# Fitting a nanobody to a QdtA cupin domain

How can a binder grip a surface where nonpolar side chains lie among charges and exposed backbone? This site poses that problem on the target, a sugar 3,4-ketoisomerase QdtA cupin domain-containing protein from Bacteroidota. All structures and binding outcomes here are computed and would need testing by experiment.

Target: MNTMVRITPLDPVGNDERGYTCEYFHERMGRHLVIFRKAGTISGNHYHKGLSLTKSPEILILLSGQATLRYGNIQEPKIASIDIIVPSKIEIDAYVWHEIVTITDCTFIELGSLSEHAADTFRV

Starting nanobody: QVQLQESGGGLVQPGGSLRLSCAASGSISGLNIMGWYRQAPGKQRELVAAITSGGITNYADSVKGRFTISRDNAKNTVYLQMNSLKPEDTAVYYCTAVDFRRAAEYWGQGTQVTVSS

Here is the predicted structure of the unmutated complex.
């Protein structure tokens, strides 16, 4: 199991000429974020310490678009890159630096609130 | 643009010591992590040691107790003290650094370390 990030494609439960339907399951209650990002933008450049329950791990769902996740353990001199297959669940562990680079316009859901995000976001 | 320049490699007998240095130059905004990878012929490149700007270190199991990493943040320089060298330490040693603010990973050209009778 990758101890930094996990990207899990959401398999369709329905698929035809109109498109697809996927499910995700999660037990995180409360406020979640719906996030739009224009093509060619960078979000993140930070890490989380797991002070908030929703950052141990951070969970995002890429709903549409094309994006790349860059990530690295804050104690290792290496940055990795992975193209995110849409739609996918993205899990990012605490103490993993990360940023998301959009290639097209993208829509995400984050399973957590803005206040939880703000309280547990750090630059290296 | 950051350039990393290694020095201190060479030929040494088993049980000997070497000290590698790596100086960063150019347009440096901050090097969050500096470290060393090595690659022996026919093998994959492996992490040897890394050190954060705050002094937290990470070592490969094969070098723990024998190698010590340190850095001088003011000089943007990282050092690897290699003691009790073994023939299996023979490799090209690459200096690396990461600047997370710029999302940038830098590599030196490498320096040869040969441990042989």
């Amino acid at each position: 199991m990758n101890t930094m990030v996990r990207i899990t494609p959401l398999d369709p439960v329905g698929n035809d000429e109109r498109g697809y339907t996927c499910e995700y399951f999660h037990e995180r209650m409360g406020r979640h974020l719906v996030i739009f990002r224009k093509a060619g933008t960078i979000s993140g450049n930070h890490y989380h310490k797991g002070l908030s329950l929703t950052k141990s791990p951070e969970i995002l769902i890429l709903l549409s678009g094309q994006a790349t996740l860059r990530y690295g353990n804050i104690q290792e001199p290496k940055i990795a890159s992975i193209d995110i297959i849409v739609p996918s669940k993205i899990e990012i562990d605490a103490y993993v630096w990360h940023e998301i680079v959009t290639i097209t316009d993208c829509t995400f859901i984050e399973l957590g609130s803005l206040s939880e995000h703000a309280a547990d976001t750090f630059r290296v | 643009q950051v350039q990393l320049q290694e020095s201190g490699g060479g030929l040494v007998q088993p049980g000997g010591s070497l000290r590698l240095s790596c100086a960063a130059s150019g347009s440096i905004s901050g090097l969050n992590i500096m470290g060393w990878y090595r690659q022996a012929p026919g093998k994959q490149r492996e992490l040897v040691a890394a050190i954060t700007s705050g002094g937290i270190t990470n070592y490969a199991d094969s070098v723990k107790g024998r190698f010590t990493i340190s850095r001088d943040n003011a000089k943007n320089t990282v050092y690897l003290q290699m003691n009790s060298l073994k023939p299996e330490d023979t490799a090209v040693y690459y200096c690396t650094a990461v600047d997370f603010r710029r999302a940038a990973e830098y590599w030196g050209q490498g320096t040869q370390v040969t441990v042989s009778s």

Numbering runs sequentially along each chain, and all substitutions are in the binder. Initially, binder Ile33, Tyr37, Leu47, Ala50 and Val98 surround target Pro77, while binder Phe100 lies against target Ile74, Ile79, Trp97 and Val124.

## The rim of the interface

Problem: What is the predicted binding outcome of serine in place of Asn32, asparagine in place of Met34 and threonine in place of Ala104?

Solution: An improvement, and all three are carried forward. In CDR1, Ser32 gives up asparagine's packing and hydrogen bond to the backbone of target Val124, while Asn34 grazes target Pro77, where methionine had no steady contact. Binder position 104 still only brushes target Ile79. These contacts do not explain the gain.

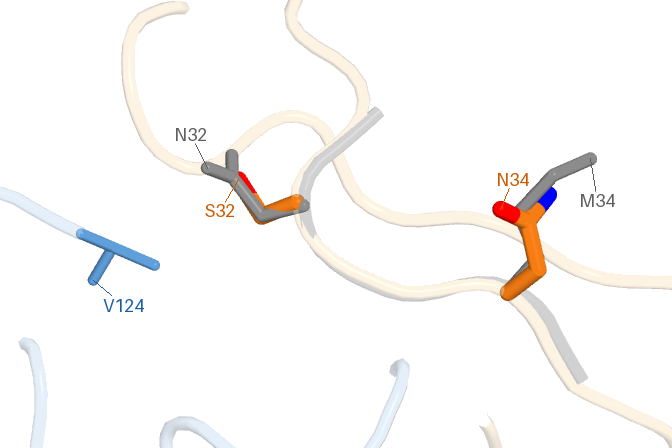
Serine in place of Asn32 and asparagine in place of Met34, with old side chains gray, new ones orange and target Val124 blue. Throughout, dashed lines are the polar contacts of just the one model drawn; the text goes by what most predictions agree on, which may be fewer bonds.

## CDR1 and the nonpolar patch under CDR3

Problem: Is predicted binding impaired by leucine in place of Ile33 and histidine in place of Phe100?

Solution: Yes, severely, compared with the best design so far. Binder Ile33 lay along target Gln75, Glu76 and Pro77, and Phe100 covered the nonpolar patch, but this candidate has no reliable placement. Altered branching, the more polar ring or both could be responsible.

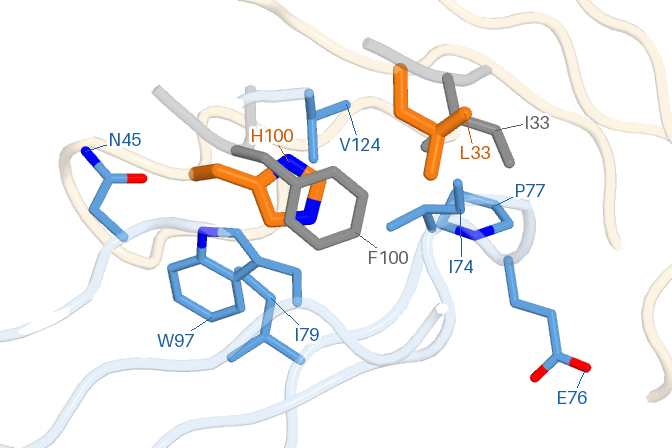
Leucine in place of Ile33 and histidine in place of Phe100, with target Ile74, Pro77 and Trp97.

Problem: With aspartate in place of Phe100, does the candidate retain less predicted affinity than the best design so far?

Solution: Yes, far less, and its position becomes uncertain. A short carboxylate probably cannot cover target Ile74, Ile79, Trp97 and Val124 as the ring did, and burying a charge is costly.

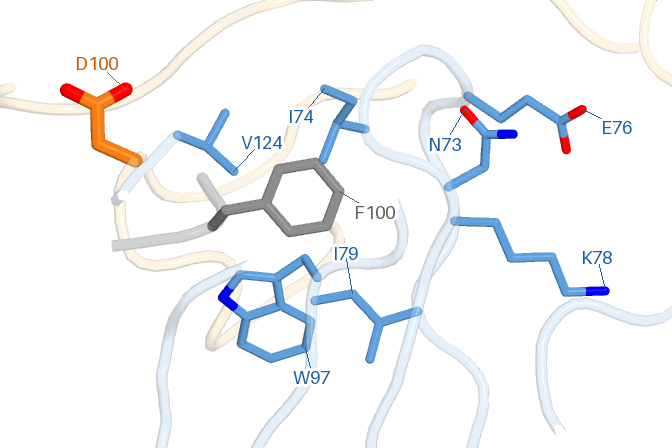
Aspartate in place of Phe100, overlaid on the earlier pose, with target Ile74, Ile79 and Trp97.

Problem: What happens to modelled binding with threonine in place of Ile56 and methionine in place of Phe100?

Solution: A large reduction, with no clear binding geometry. Binder Ile56, in CDR2, only skimmed target Gln75, so suspicion falls on exchanging a flat ring for a flexible chain, though the two effects cannot be separated.

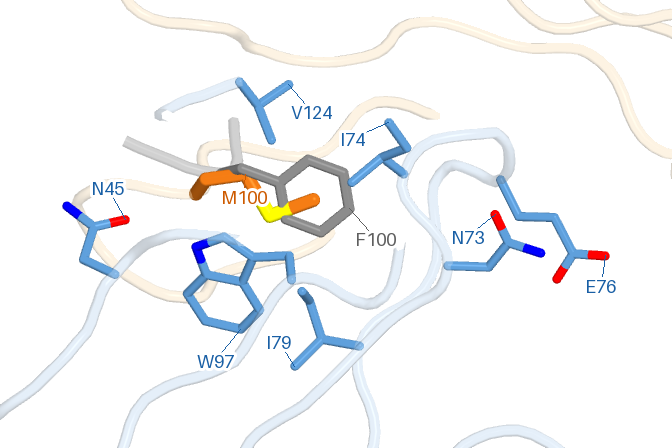
Methionine in place of Phe100, with target Ile74, Trp97 and Val124.

Problem: Is computed binding impaired by tyrosines in place of Ile33 and Phe100?

Solution: Yes, greatly, and the nanobody sits differently. Binder Tyr33 leaves the target's Pro77 loop for Ile85. Binder Tyr100 meets target Ile7, Pro9, Ile82 and Ile84 and hydrogen-bonds to the backbone of Asp83 and Ile85. These new contacts apparently do not compensate for the original site.

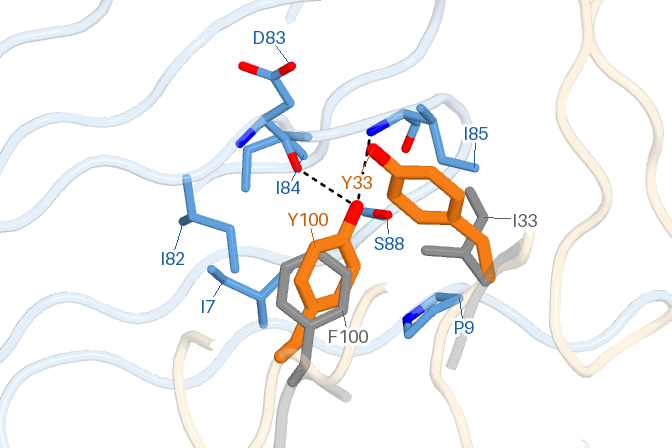
Tyrosines in place of Ile33 and Phe100, with the old binder overlaid on the new pose beside target Ile7, Asp83 and Ile85.

## Around target Pro77 and Trp97

Problem: Does phenylalanine in place of Ile33 leave less predicted affinity than the best design so far has?

Solution: Yes, much less, and no dependable pose emerges. The ring may be too bulky for the space isoleucine filled against target Gln75, Glu76 and Pro77.

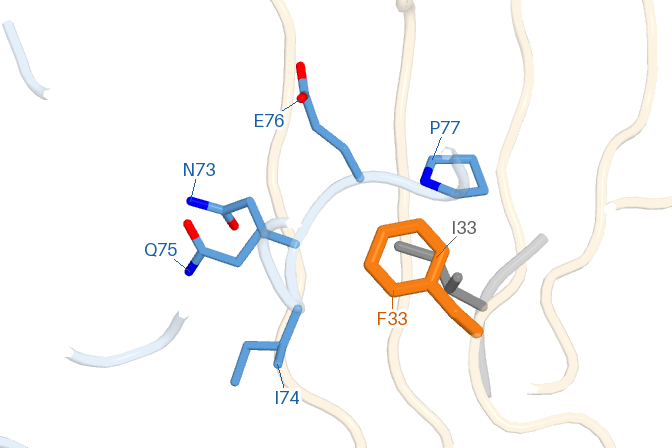
Phenylalanine in place of Ile33, with target Gln75, Glu76 and Pro77.

Problem: What is the expected effect on binding of glutamate in place of Ala103?

Solution: A steep reduction, leaving the arrangement unresolved. This CDR3 alanine rested on target Trp97 while its backbone hydrogen-bonded to target Arg70. Although glutamate could in principle pair with arginine, its size and charge probably disrupt that close fit.

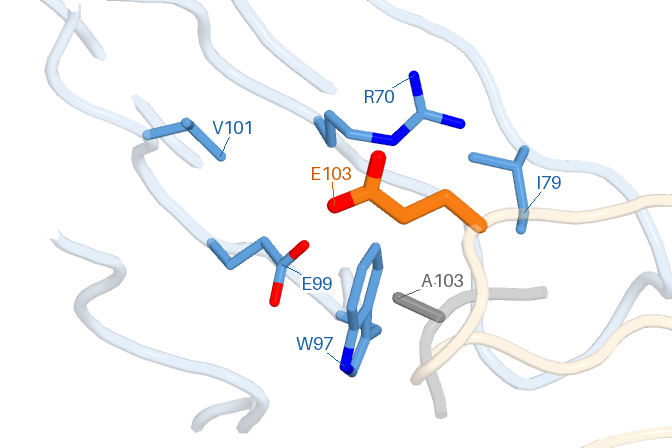
Glutamate in place of Ala103, with target Arg70, Trp97 and Glu99.

Problem: Is predicted binding weakened by tryptophan in place of Thr96?

Solution: Yes, sharply, and the binder cannot be placed with confidence. Threonine, at the base of CDR3, lightly touched target Pro77. A large indole there may keep the target loop from settling in.

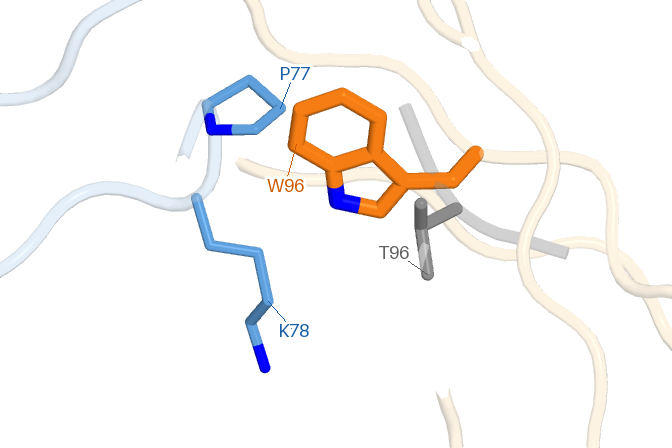
Tryptophan in place of Thr96, with target Pro77 and Lys78.

Problem: Does the candidate with only tyrosine in place of Ile33 retain less modelled affinity?

Solution: Yes, far less. Packing along target Gln75, Glu76 and Pro77 gives way to an uncertain pose. As with phenylalanine, an aromatic ring seems too large here.

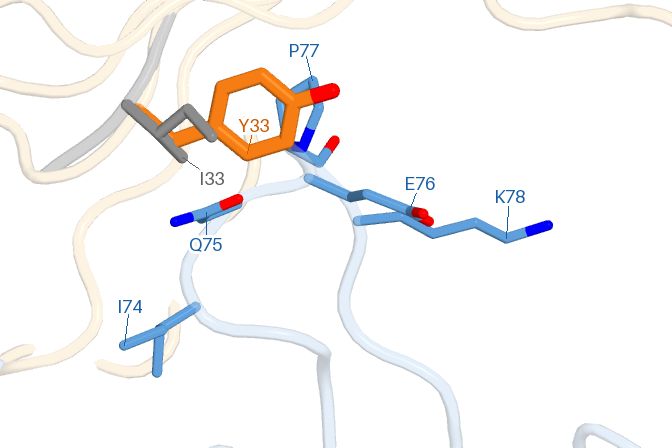
Tyrosine in place of Ile33, overlaid on the earlier pose, with target Gln75, Glu76 and Pro77.

Problem: What is the predicted binding outcome of valine in place of Ile33?

Solution: An improvement, making this the best design so far. Valine keeps the contacts with target Gln75, Glu76 and Pro77, although binder Ala50 stops packing against that proline. Branched like isoleucine but one carbon smaller, it may seat the loop more comfortably.

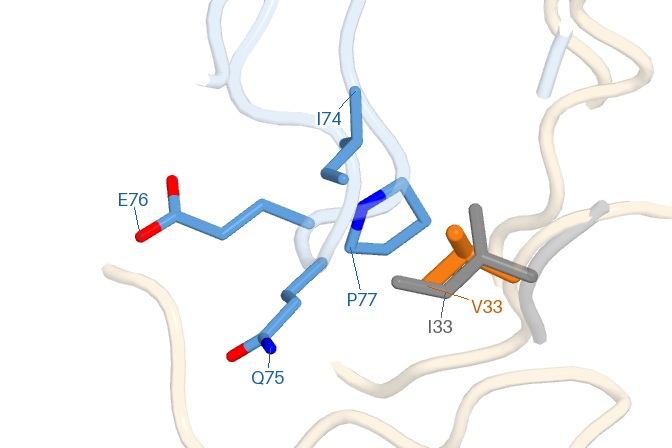
Valine in place of Ile33, with target Gln75, Glu76 and Pro77.

Problem: Is computed binding impaired by tryptophan in place of Thr96 and lysine in place of Phe100?

Solution: Yes, heavily, with no trustworthy pose. In the best design so far, binder Thr96 rests against target Pro77 and binder Phe100 covers the nonpolar patch. Tryptophan was already damaging alone, so any added cost of lysine's charge is unknown.

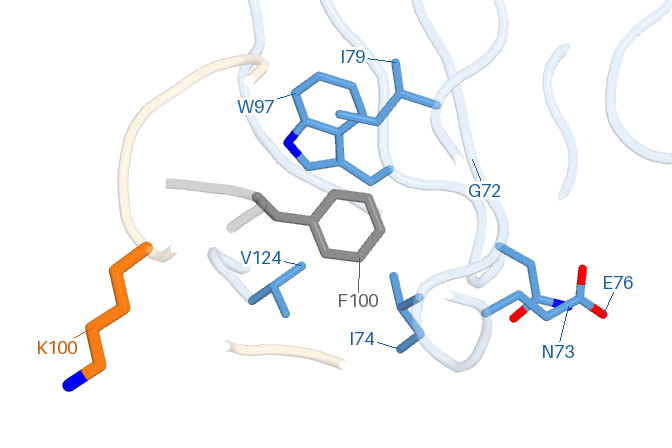
Lysine in place of Phe100, overlaid on the earlier pose, with target Ile74, Ile79 and Trp97.

Problem: With lysine in place of Gly35 and asparagine in place of Phe100, is less affinity expected?

Solution: Yes, much less, and the binding mode is unclear. Lysine may crowd target Pro77, which the CDR1 glycine just reached, while a small polar amide probably covers the nonpolar patch poorly. Neither can be singled out.

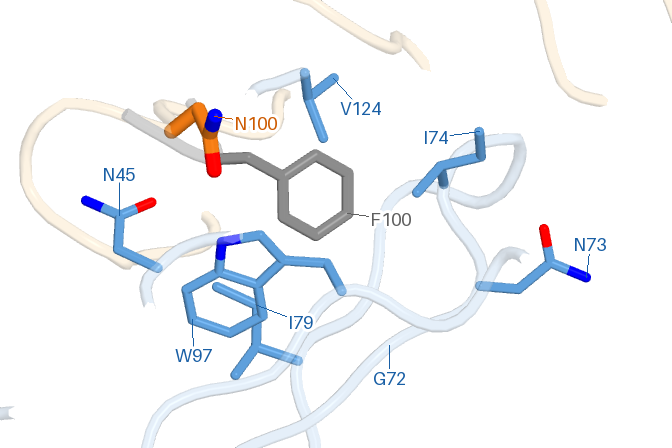
Asparagine in place of Phe100, overlaid on the earlier pose, with target Ile74, Trp97 and Val124.

Problem: What does proline in place of Gly35 do to modelled binding?

Solution: It causes a large reduction, with no convincing placement. Glycine's faint contact with target Pro77 need not mean spare room: proline adds bulk, restricts the backbone and removes an amide hydrogen, any of which could matter.

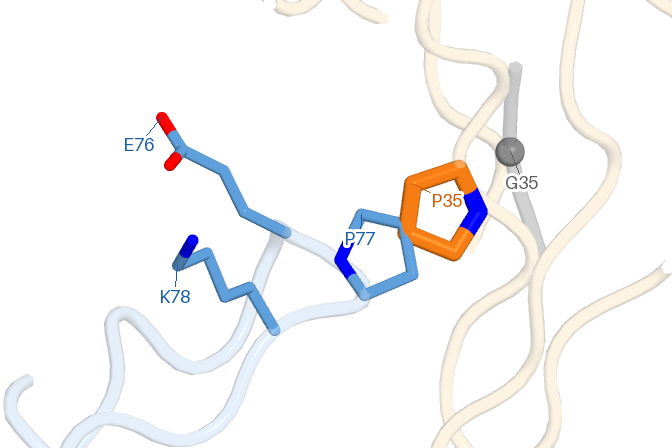
Proline in place of Gly35, overlaid on the earlier pose, with target Glu76, Pro77 and Lys78.

## Along CDR3

Problem: Is predicted binding impaired by serine in place of Thr96 and alanine in place of Glu105?

Solution: Not at all; it is enhanced, and both substitutions are kept. Binder Ser96 preserves the packing against target Pro77 and adds a hydrogen bond to its backbone. Binder Ala105 only grazes target Ile79, losing glutamate's hydrogen bond to that backbone and its packing against target Lys78. The new bond may outweigh these losses, but neither substitution is tested alone.

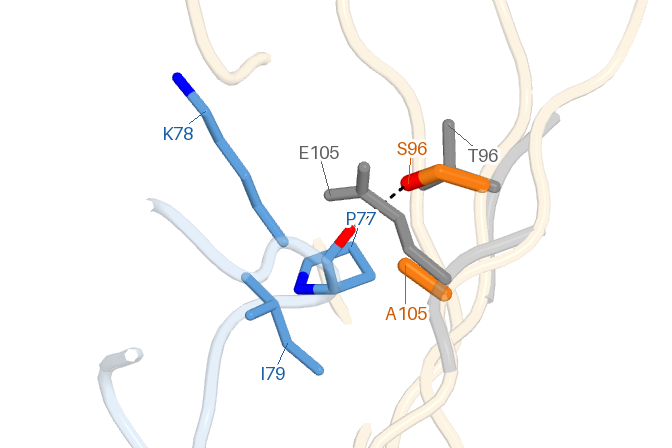
Serine in place of Thr96 and alanine in place of Glu105, with target Pro77, Lys78 and Ile79.

Problem: With glutamate in place of Phe100, does the candidate retain less computed affinity than the best design so far?

Solution: Yes, far less, without a well-defined pose. The ring lay against target Ile74, Trp97 and Val124. Glutamate reaches farther than aspartate, but its charge appears equally unsuited to this patch.

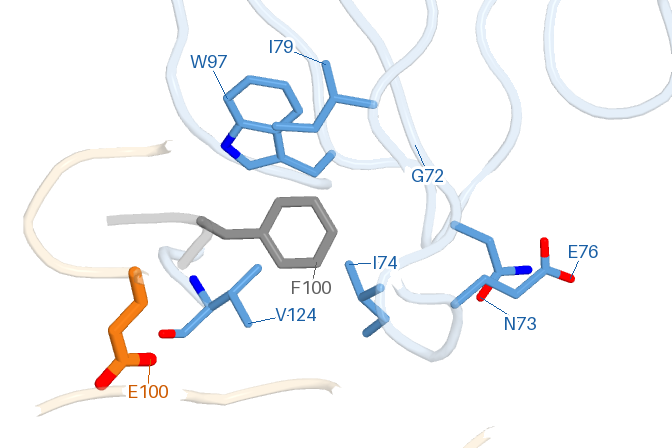
Glutamate in place of Phe100, overlaid on the earlier pose, with target Ile74, Trp97 and Val124.

Problem: What is the predicted binding outcome of asparagine in place of Asp99?

Solution: No meaningful shift, so aspartate stays. Neither side chain contacts the target steadily, which probably explains why removing the charge matters little.

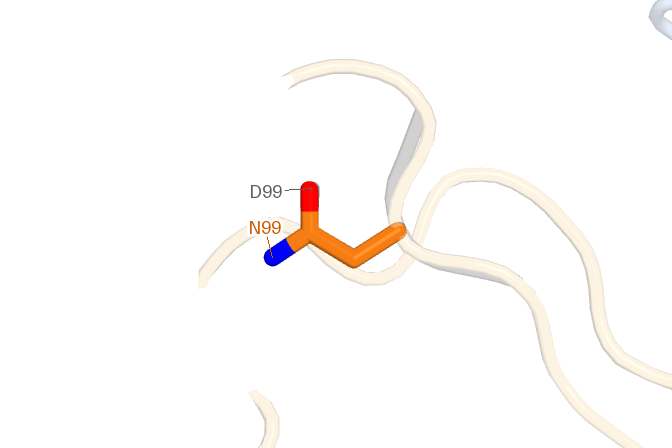
Asparagine in place of Asp99, with no target residue close enough to draw.

## The whole interface

The best design overall carries Ser32, Val33, Asn34, Ser96, Thr104 and Ala105. It is predicted to bind far better than the starting nanobody, with a confidently modelled interface.

Final nanobody: QVQLQESGGGLVQPGGSLRLSCAASGSISGLSVNGWYRQAPGKQRELVAAITSGGITNYADSVKGRFTISRDNAKNTVYLQMNSLKPEDTAVYYCSAVDFRRATAYWGQGTQVTVSS

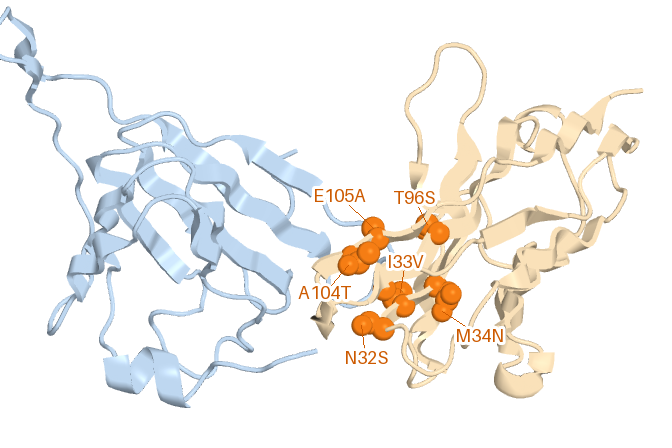
The final complex, with the target pale blue, the binder pale orange and side chains that differ from the start as orange spheres.

The predictions favor phenylalanine at binder position 100, against target Ile74, Trp97 and Val124. Acidic replacements fare badly alone, and the other replacements fare badly in pairs. Nearby, they favor small Ala103 over glutamate against target Trp97, with the backbones of binder Arg101 and Ala103 bonding to target Asn45 and Arg70, respectively.

Around the target's Pro77 loop, they favor compact binder residues: valine at 33, glycine at 35 and hydrogen-bonding serine at 96, the last in combination with Ala105. Binder Tyr37, Leu47, Thr52, Val98 and Trp107 complete the packing. The choices to avoid are aromatic rings at 33, proline at 35, tryptophan at 96 and negative charge at 100 or 103.